Client: The target is a Clan AA aspartic protease from Planctomycetota: MNGNVDDSNRALLEVGVRAKFRDDSASVIAWVDTAFDGHFVFSSKLIRDLELETLVETEAVLADGTKVTLETFVAYLDWFGELIPVQVVANEGKFPLLGTALLEKCKLTVDYVSKTVVVDSVG

The starting minibinder is: SPIDDFVRQLKARLPELLFIEVQEDGDIVKFILIFPSEGGKLKMIKVEVKKKDLPEKIEEAVREAKAN

Predicted structure:
């Protein structure tokens, strides 16, 4: 899988995402974020445009005992010839992020001189 | 409806279930079941049932989902 480094030094990949298993995929440009341990973060607008459906809401307890509800969504990703389910976290106004949960068993190469991104499936 | 009843039973019997997609194709109903997996990942299990067998196949479907 090949991507590019943009003028702002973001390592970008174009991925195919769909709301339902039998849908056609839509193209999404995602910024590889090695500090993010999930699958995706999308803006609320992108989630609505893709018509993604809510996963079962999960309650989380913060360190101070405060309860919050995490809103997450399901999508299907075209990933190295397979269609896999992925979790999407909503973040208003956020450029799409691609996290390390998708990069397990992959080799990520980012070349800031040639402005290239390569992801190889290893395993 | 029989499909809605089946979905309700799957949700009740499979408490780890995060999401169901239902696809009808003639006399067949395909259920796509999404569960949590290791490392914050998801796993997908597909179950196909003939519409006429929906009330009767709940135990088989639950068993198949738990076996994976």
């Amino acid at each position: 899988m090949n991507g590019n480094v943009d003028d702002s030094n973001r390592a970008l990949l174009e991925v195919g995402v769909r709301a339902k298993f039998r849908d056609d995929s839509a193209s999404v440009i995602a910024w590889v974020d090695t500090a993010f341990d999930g699958h995706f973060v999308f803006s609320s607008k992108l989630i609505r445009d893709l018509e993604l459906e809510t996963l079962v809401e999960t309650e989380a307890v913060l360190a101070d005992g405060t309860k919050v509800t995490l809103e997450t969504f399901v999508a299907y990703l075209d990933w190295f010839g397979e269609l896999i389910p992925v979790q999407v976290v909503a973040n208003e106004g956020k450029f799409p992020l691609l996290g390390t949960a998708l990069l397990e068993k992959c080799k990520l190469t980012v070349d800031y001189v040639s402005k290239t991104v390569v992801v190889d499936s290893v395993g | 409806s029989p499909i809605d009843d089946f979905v309700r039973q799957l949700k009740a019997r499979l408490p780890e279930l995060l999401f169901i997609e239902v696809q009808e194709d003639g006399d067949i109903v395909k259920f796509i079941l999404i569960f949590p997996s290791e490392g914050g990942k998801l796993k997908m299990i597909k179950v196909e049932v003939k519409k006429k067998d929906l009330p009767e196949k709940i135990e088989e479907a639950v068993r198949e989902a738990k076996a994976n």

Consultant: Every structure and binding outcome here is a computed prediction, and none is a measurement.

Client: What is the expected effect of the binder mutation L18Y?

Consultant: It is expected to diminish binding. Leu18, on the binder's first strand, rests against target Leu55, while the tyrosine mutant has no reliably predicted binding position. A larger ring with a polar tip may fit this hydrophobic spot poorly. The starting design remains the running best.

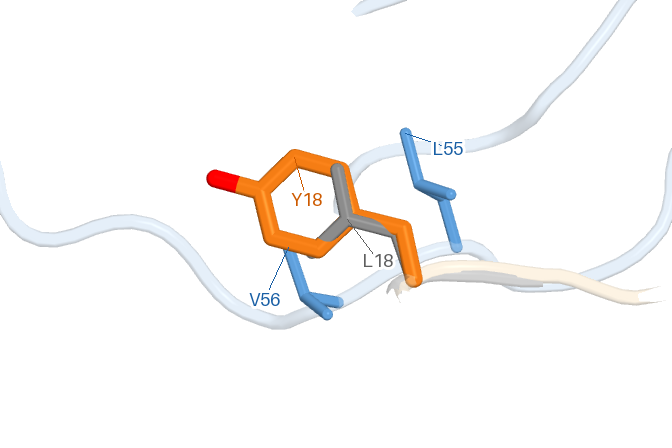
L18Y is shown near target Leu55 and Val56, with the old side chain gray, the new one orange and the target's residues blue. Only one of the repeated predictions is pictured each time, with dashes for its possible hydrogen bonds; the discussion ignores those that don't recur across predictions.

Client: Is Q23P with I34F a gain-of-affinity combination?

Consultant: No, predicted affinity falls sharply. Binder Gln23, on the first strand, contacts target Arg22, and binder Ile34, on the second, meets target Pro85. The mutant cannot be placed with confidence. Proline lacks the backbone NH used in strand pairing, and phenylalanine may be too bulky, but their effects cannot be separated.

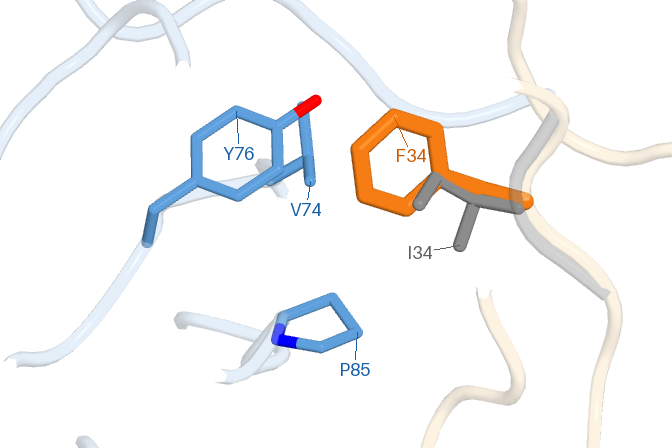
I34F is shown near target Val74, Tyr76 and Pro85, with the mutant laid onto the earlier design's pose.

Client: If E21S and K46R were the only differences from the running best, would binding remain the same?

Consultant: No, it is predicted to decrease greatly. Binder Glu21, on the first strand, lies against target Lys20 and hydrogen-bonds to the target's Tyr76 and Phe21 backbone. Binder Lys46, on the third strand, touches that same phenylalanine. The mutant's placement is uncertain. Serine is probably too short to keep glutamate's hydrogen bonds, though the arginine may also contribute.

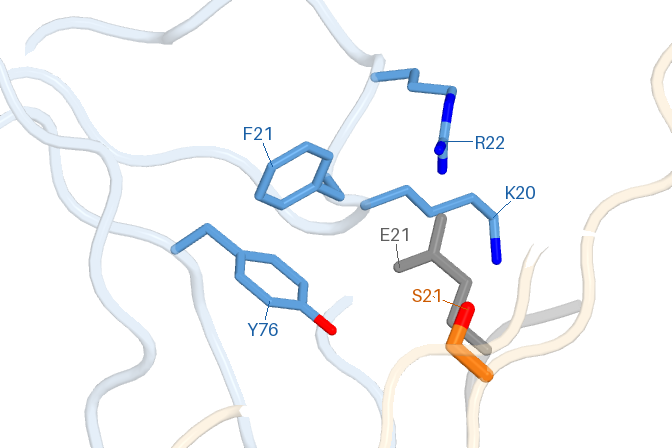
E21S is shown with target Lys20, Phe21, Arg22 and Tyr76.

Client: What should I expect from I32W?

Consultant: Much weaker predicted binding. Ile32, on the binder's second strand, makes a hydrophobic contact with target Phe21, and no convincing complex emerges with tryptophan. Tryptophan is hydrophobic too, so the likely problem is finding room for its double ring.

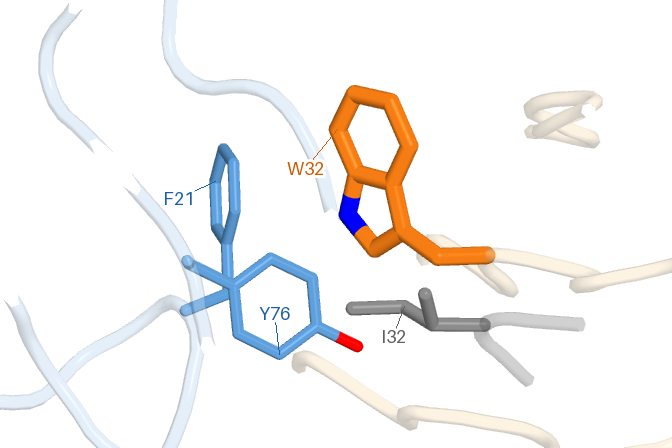
I32W is shown beside target Phe21 and Tyr76.

Client: Is F19A a gain-of-affinity mutation?

Consultant: No, it reduces predicted affinity. Phe19, on the binder's first strand, lies across target Glu53, Leu55 and Val74. The mutant has no dependable docked arrangement, but alanine's methyl group would presumably leave most of that surface uncovered.

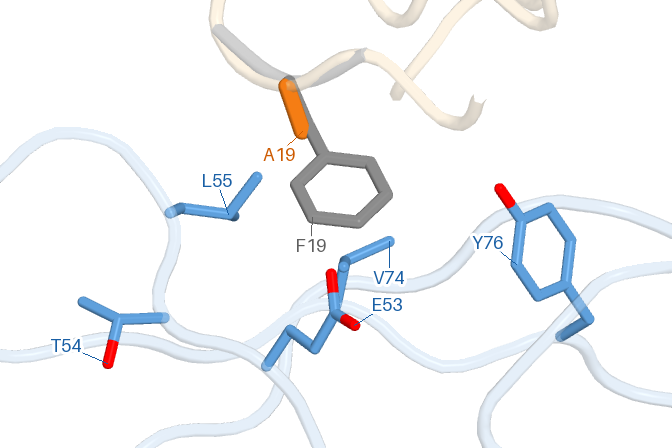
F19A is shown with target residues including Glu53, Leu55 and Val74.

Client: Would binding stay the same with just Q23P and L54F?

Consultant: No, it is expected to decrease. Proline again replaces the binder glutamine that meets target Arg22, while Leu54, in the binder's second helix, has no lasting contact with the target. Where the mutant sits is unclear. Proline could disturb the strand, or phenylalanine the binder's own packing, and neither is tested alone.

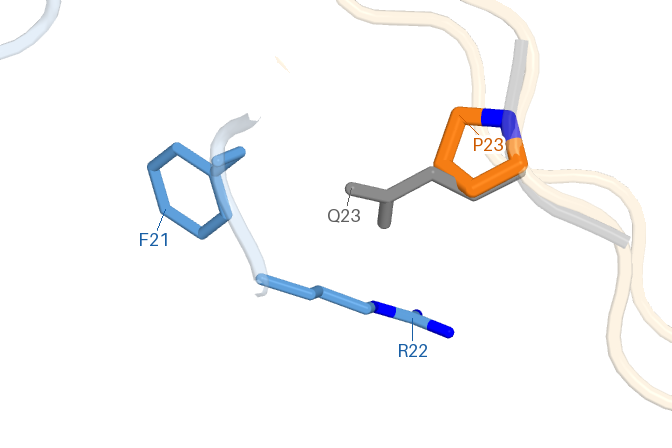
Q23P is shown near target Phe21 and Arg22.

Client: What is the expected effect of L18I with E21D?

Consultant: They are expected to diminish binding, and the modelled complex is too uncertain to read. Both mutations keep the chemistry but alter the geometry. Isoleucine branches closer to the backbone than the leucine touching target Leu55, and the shorter aspartate may fail to reach the target's Tyr76 and Phe21 backbone. Either could account for the loss.

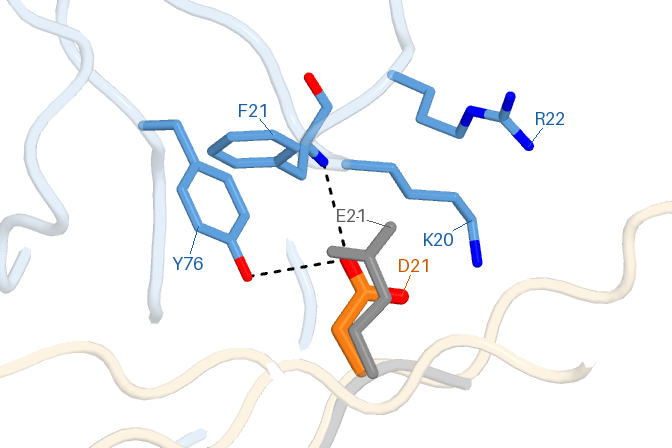
E21D is shown with target Lys20, Phe21, Arg22 and Tyr76.

Client: Does L42I gain affinity?

Consultant: No, predicted affinity drops. Leu42, on the binder's third strand, lies along Pro85, Val86 and Gln87 of a target strand. The isoleucine mutant finds no well-defined position. Since the two side chains are the same size, shape appears to matter here.

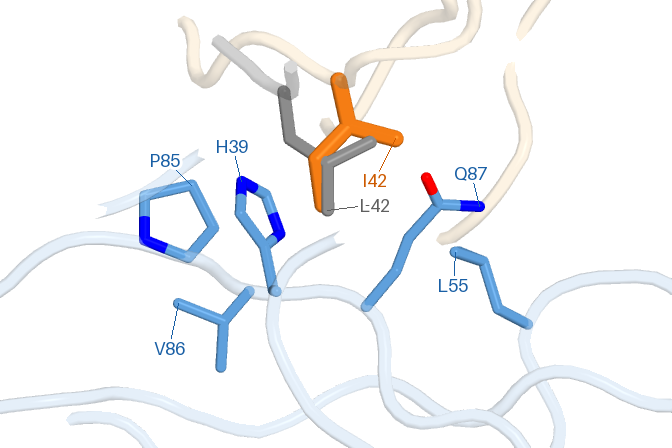
L42I is shown with target residues including Pro85, Val86 and Gln87.

Client: If F19H were the only difference, would binding remain the same?

Consultant: No, it is predicted to increase. Binder His19 keeps phenylalanine's contacts with target Glu53 and Val74 and gives up the one with target Leu55. A smaller, polar ring plausibly suits a site bordered by an acidic side chain while still covering the valine. F19H is carried forward, making this mutant the running best.

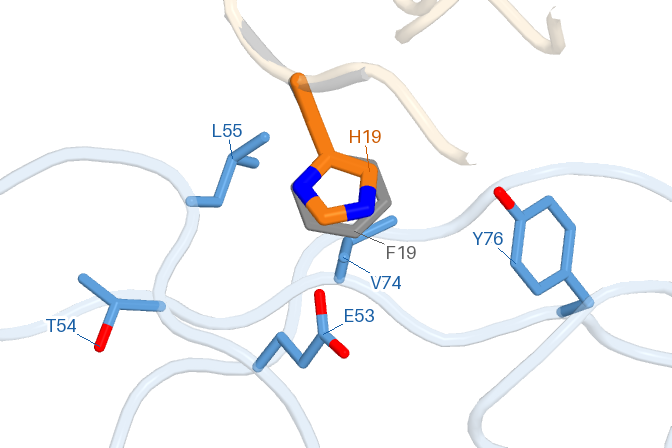
F19H is shown with target residues including Glu53, Leu55 and Val74.

Client: What effect is expected from E38P?

Consultant: Essentially none on predicted binding. Neither glutamate nor proline at this position on the binder's second strand contacts the target consistently. A hydrogen bond appears between binder His19 and target Glu53, but brings no clear benefit, and E38P is not kept.

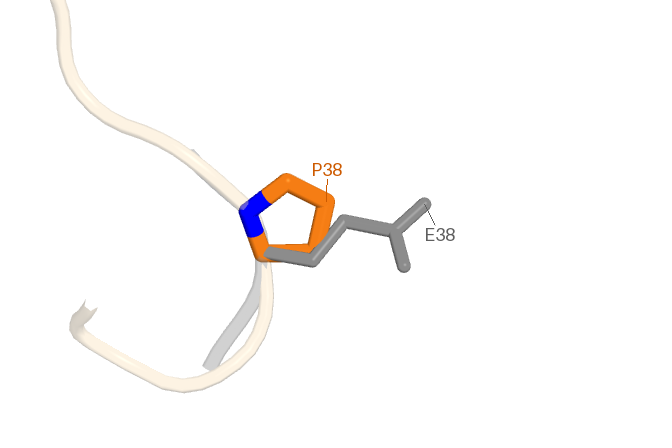
E38P is shown with no target residue close enough to be drawn.

Client: Is L18F a gain-of-affinity mutation?

Consultant: No, it lowers predicted affinity. In the running best, binder Leu18 touches target Leu55 and Val56, and phenylalanine reaches both too. However, binder Leu42 loses its own contact with target Leu55, while binder His19 gains a hydrogen bond to target Glu53. The ring may upset the neighbouring packing, which would also fit the tyrosine result.

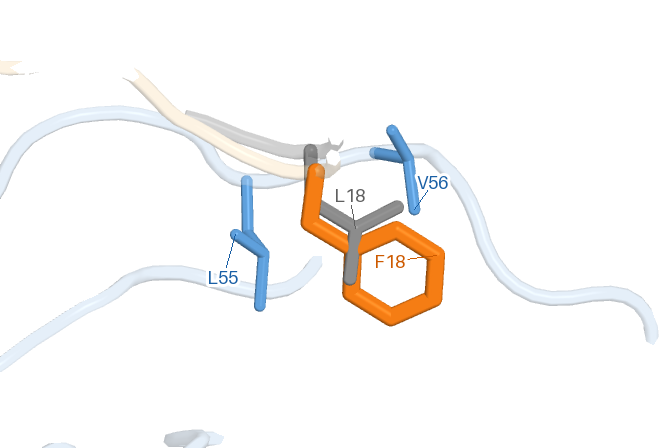
L18F is shown beside target Leu55 and Val56.

Client: With L18I alone, would binding remain the same?

Consultant: No, modelled binding decreases. Binder Ile18 still touches target Leu55 but no longer reaches target Val56, and binder Leu42 again parts from target Leu55. With tyrosine, phenylalanine and isoleucine all faring worse, this target loop seems to prefer leucine's particular reach and branching.

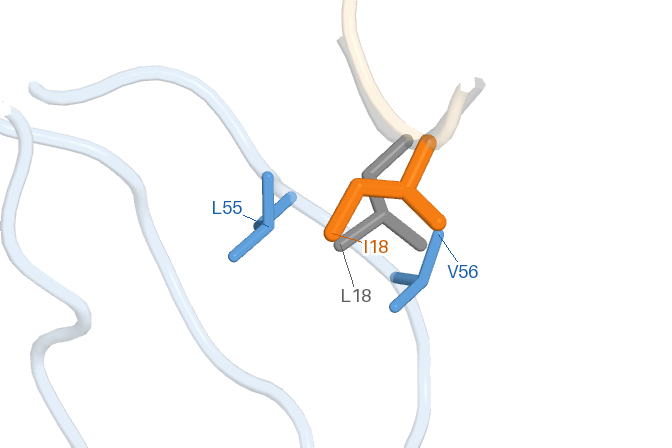
L18I is shown beside target Leu55 and Val56.

Client: What is the expected effect of L42A?

Consultant: It is expected to diminish binding severely. In the running best, binder Leu42 spans target Leu55, Pro85, Val86 and Gln87. With alanine, no trustworthy binding arrangement is predicted. Trimming the side chain probably removes a hydrophobic anchor, one that even isoleucine replaces poorly.

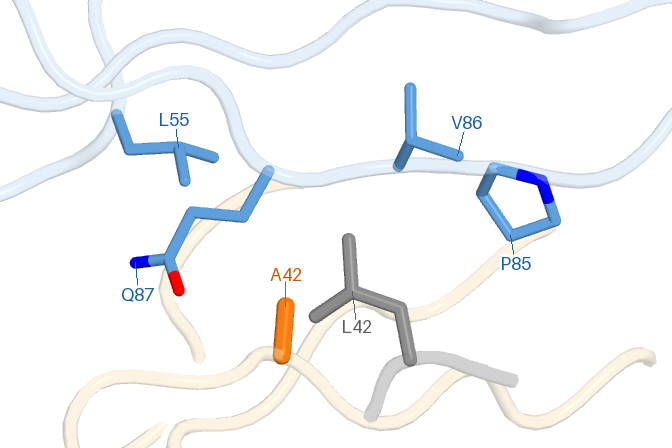
L42A is shown with target Leu55, Pro85, Val86 and Gln87.

Client: Does D25E improve affinity?

Consultant: No, predicted affinity is about unchanged. Asp25, on the binder's first strand, only grazes target Arg22. The longer glutamate lies against it and forms a salt bridge, and binder His19 gains a hydrogen bond to target Glu53. The cost of desolvating and ordering flexible charged side chains may cancel the benefit. The running best keeps Asp25.

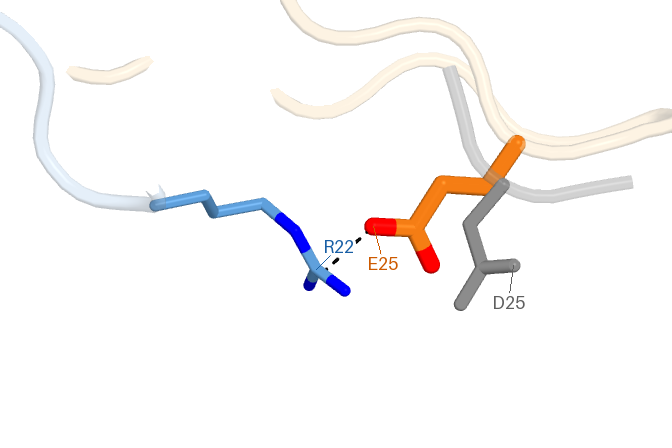
D25E is shown near target Arg22.

Client: If E21I and K41Y were the only differences, would binding hold steady?

Consultant: No, it is predicted to fall steeply. Isoleucine's side chain cannot make the hydrogen bonds that binder Glu21 forms with the target's Tyr76 and Phe21 backbone. Tyrosine lacks the charge that lets Lys41, on the binder's third strand, form a salt bridge with target Glu104. The mutant's position is unresolved, and either loss could be responsible.

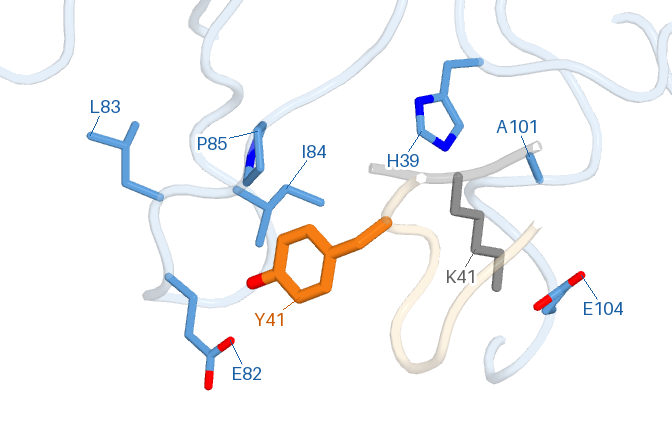
K41Y is shown with target residues including His39, Ala101 and Glu104.

Client: What should D25E together with I32Y do?

Consultant: They are expected to weaken binding. Binder Ile32 nestles against target Phe21 and Tyr76 in the running best, whereas tyrosine keeps only the phenylalanine contact. Binder Glu25 makes no persistent contact this time. Because D25E alone is roughly neutral, I32Y is the likelier cause, and it agrees with the tryptophan result in suggesting that large rings fit badly here.

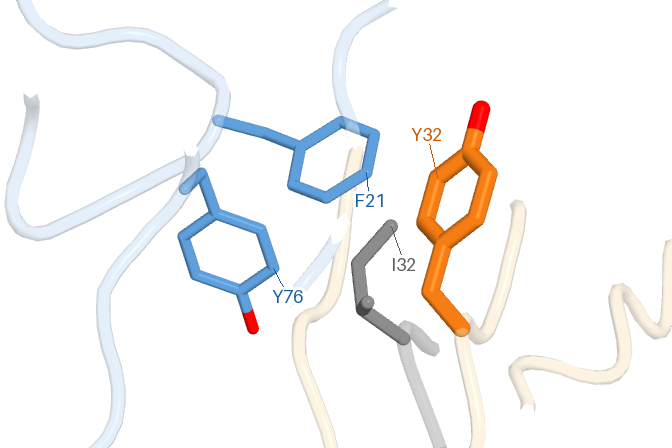
I32Y is shown beside target Phe21 and Tyr76.

Client: Is H19R a gain-of-affinity mutation?

Consultant: No, computed affinity declines. Like histidine, binder Arg19 touches target Val74, and it forms a salt bridge with target Glu53 and a hydrogen bond to target Tyr76. Binder Glu21 also settles against target Phe21. These contacts look favorable and do not explain the decline. The binder keeps His19.

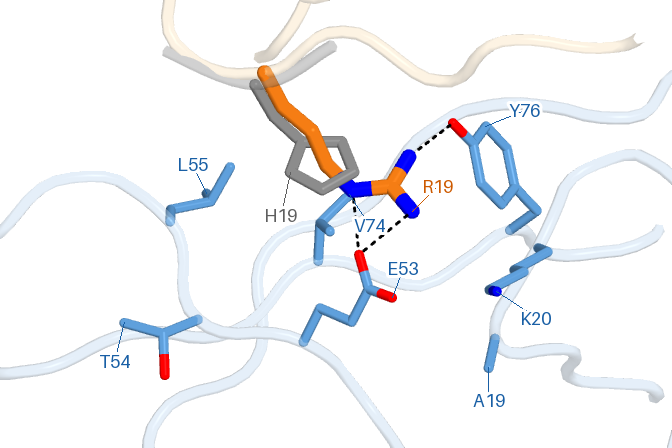
H19R is shown with target residues including Glu53, Val74 and Tyr76.

Client: Would binding remain the same with only E24N?

Consultant: Yes, it is predicted to stay about the same. Glu24, on the binder's first strand, just brushes target Arg22, and asparagine has no regular contact. Binder Ile32 also loses touch with target Tyr76, at no evident cost. The glutamate seems peripheral, and the mutation is not adopted.

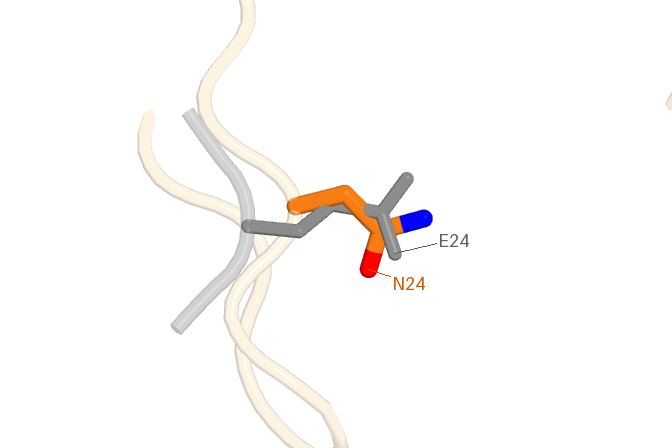
E24N is shown with no target residue near enough to be drawn.

Client: What is the expected effect of Q23Y with K46E?

Consultant: They are expected to enhance binding greatly. Where binder Gln23 simply leans on target Arg22, Tyr23 lies against both target Phe21 and Arg22 and hydrogen-bonds to their backbone. Binder Glu46 only skims target Phe21, which lysine contacts more fully. Elsewhere, binder Glu21 gains packing against target Tyr76, and binder Lys41 against target His39.

Tyrosine offers a broad ring and a hydroxyl, which plausibly suit a loop presenting both large side chains and accessible backbone. Neither mutation is tested alone, though, so the credit belongs to the pair. Both are carried forward.

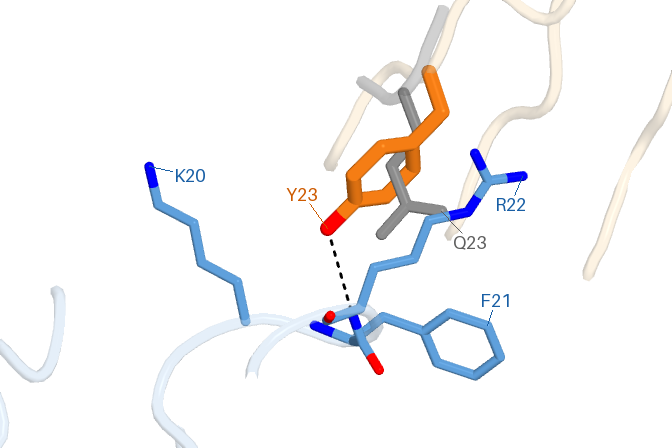
Q23Y is shown with target Lys20, Phe21 and Arg22.

Client: Which design comes out best overall?

Consultant: The one carrying F19H, Q23Y and K46E, which has a confidently modelled interface and is predicted to bind far better than the start: SPIDDFVRQLKARLPELLHIEVYEDGDIVKFILIFPSEGGKLKMIEVEVKKKDLPEKIEEAVREAKAN

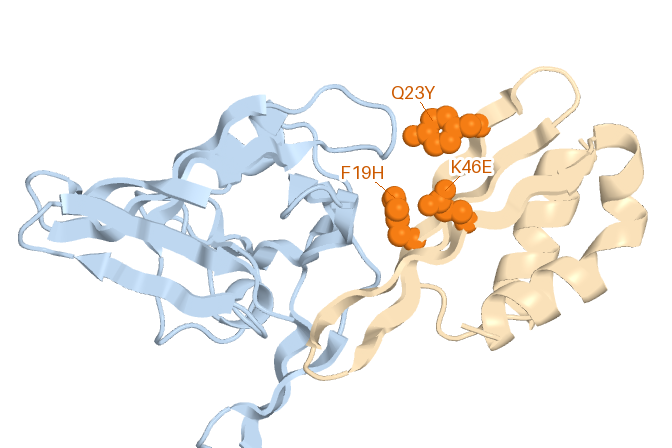
The whole final complex is shown with the target pale blue, the binder pale orange and the side chains that differ from the start as orange spheres.

Client: So what does this target want from a binder?

Consultant: The predictions favor a sheet with closely fitted aliphatic side chains. That means leucine at binder position 18 for the target's Leu55 and Val56 loop, leucine at 42 along target Pro85 to Gln87, and isoleucine at 32 against target Phe21 and Tyr76. Binder Ile34 and Met44 add hydrophobic cover over target Tyr76 and Pro85, though neither is probed alone.

Around these, they favor polar groups with suitable reach: binder His19 beside target Glu53 and Val74, and binder Tyr23 on the target's Phe21 and Arg22 loop, accompanied by binder Glu46. They also support keeping binder Glu21 for its hydrogen bonds to the target's Tyr76 and Phe21 backbone, and binder Lys41 opposite target Glu104, although that evidence comes from double mutants.

On the binder, they disfavor aromatic rings at 18 and 32, isoleucine at 18 and 42, alanine at 19 and 42, and arginine in place of His19. Proline at 23 is suspect too, since both mutants containing it fare worse. An extra salt bridge to target Arg22 or Glu53 is not enough by itself to improve predicted binding.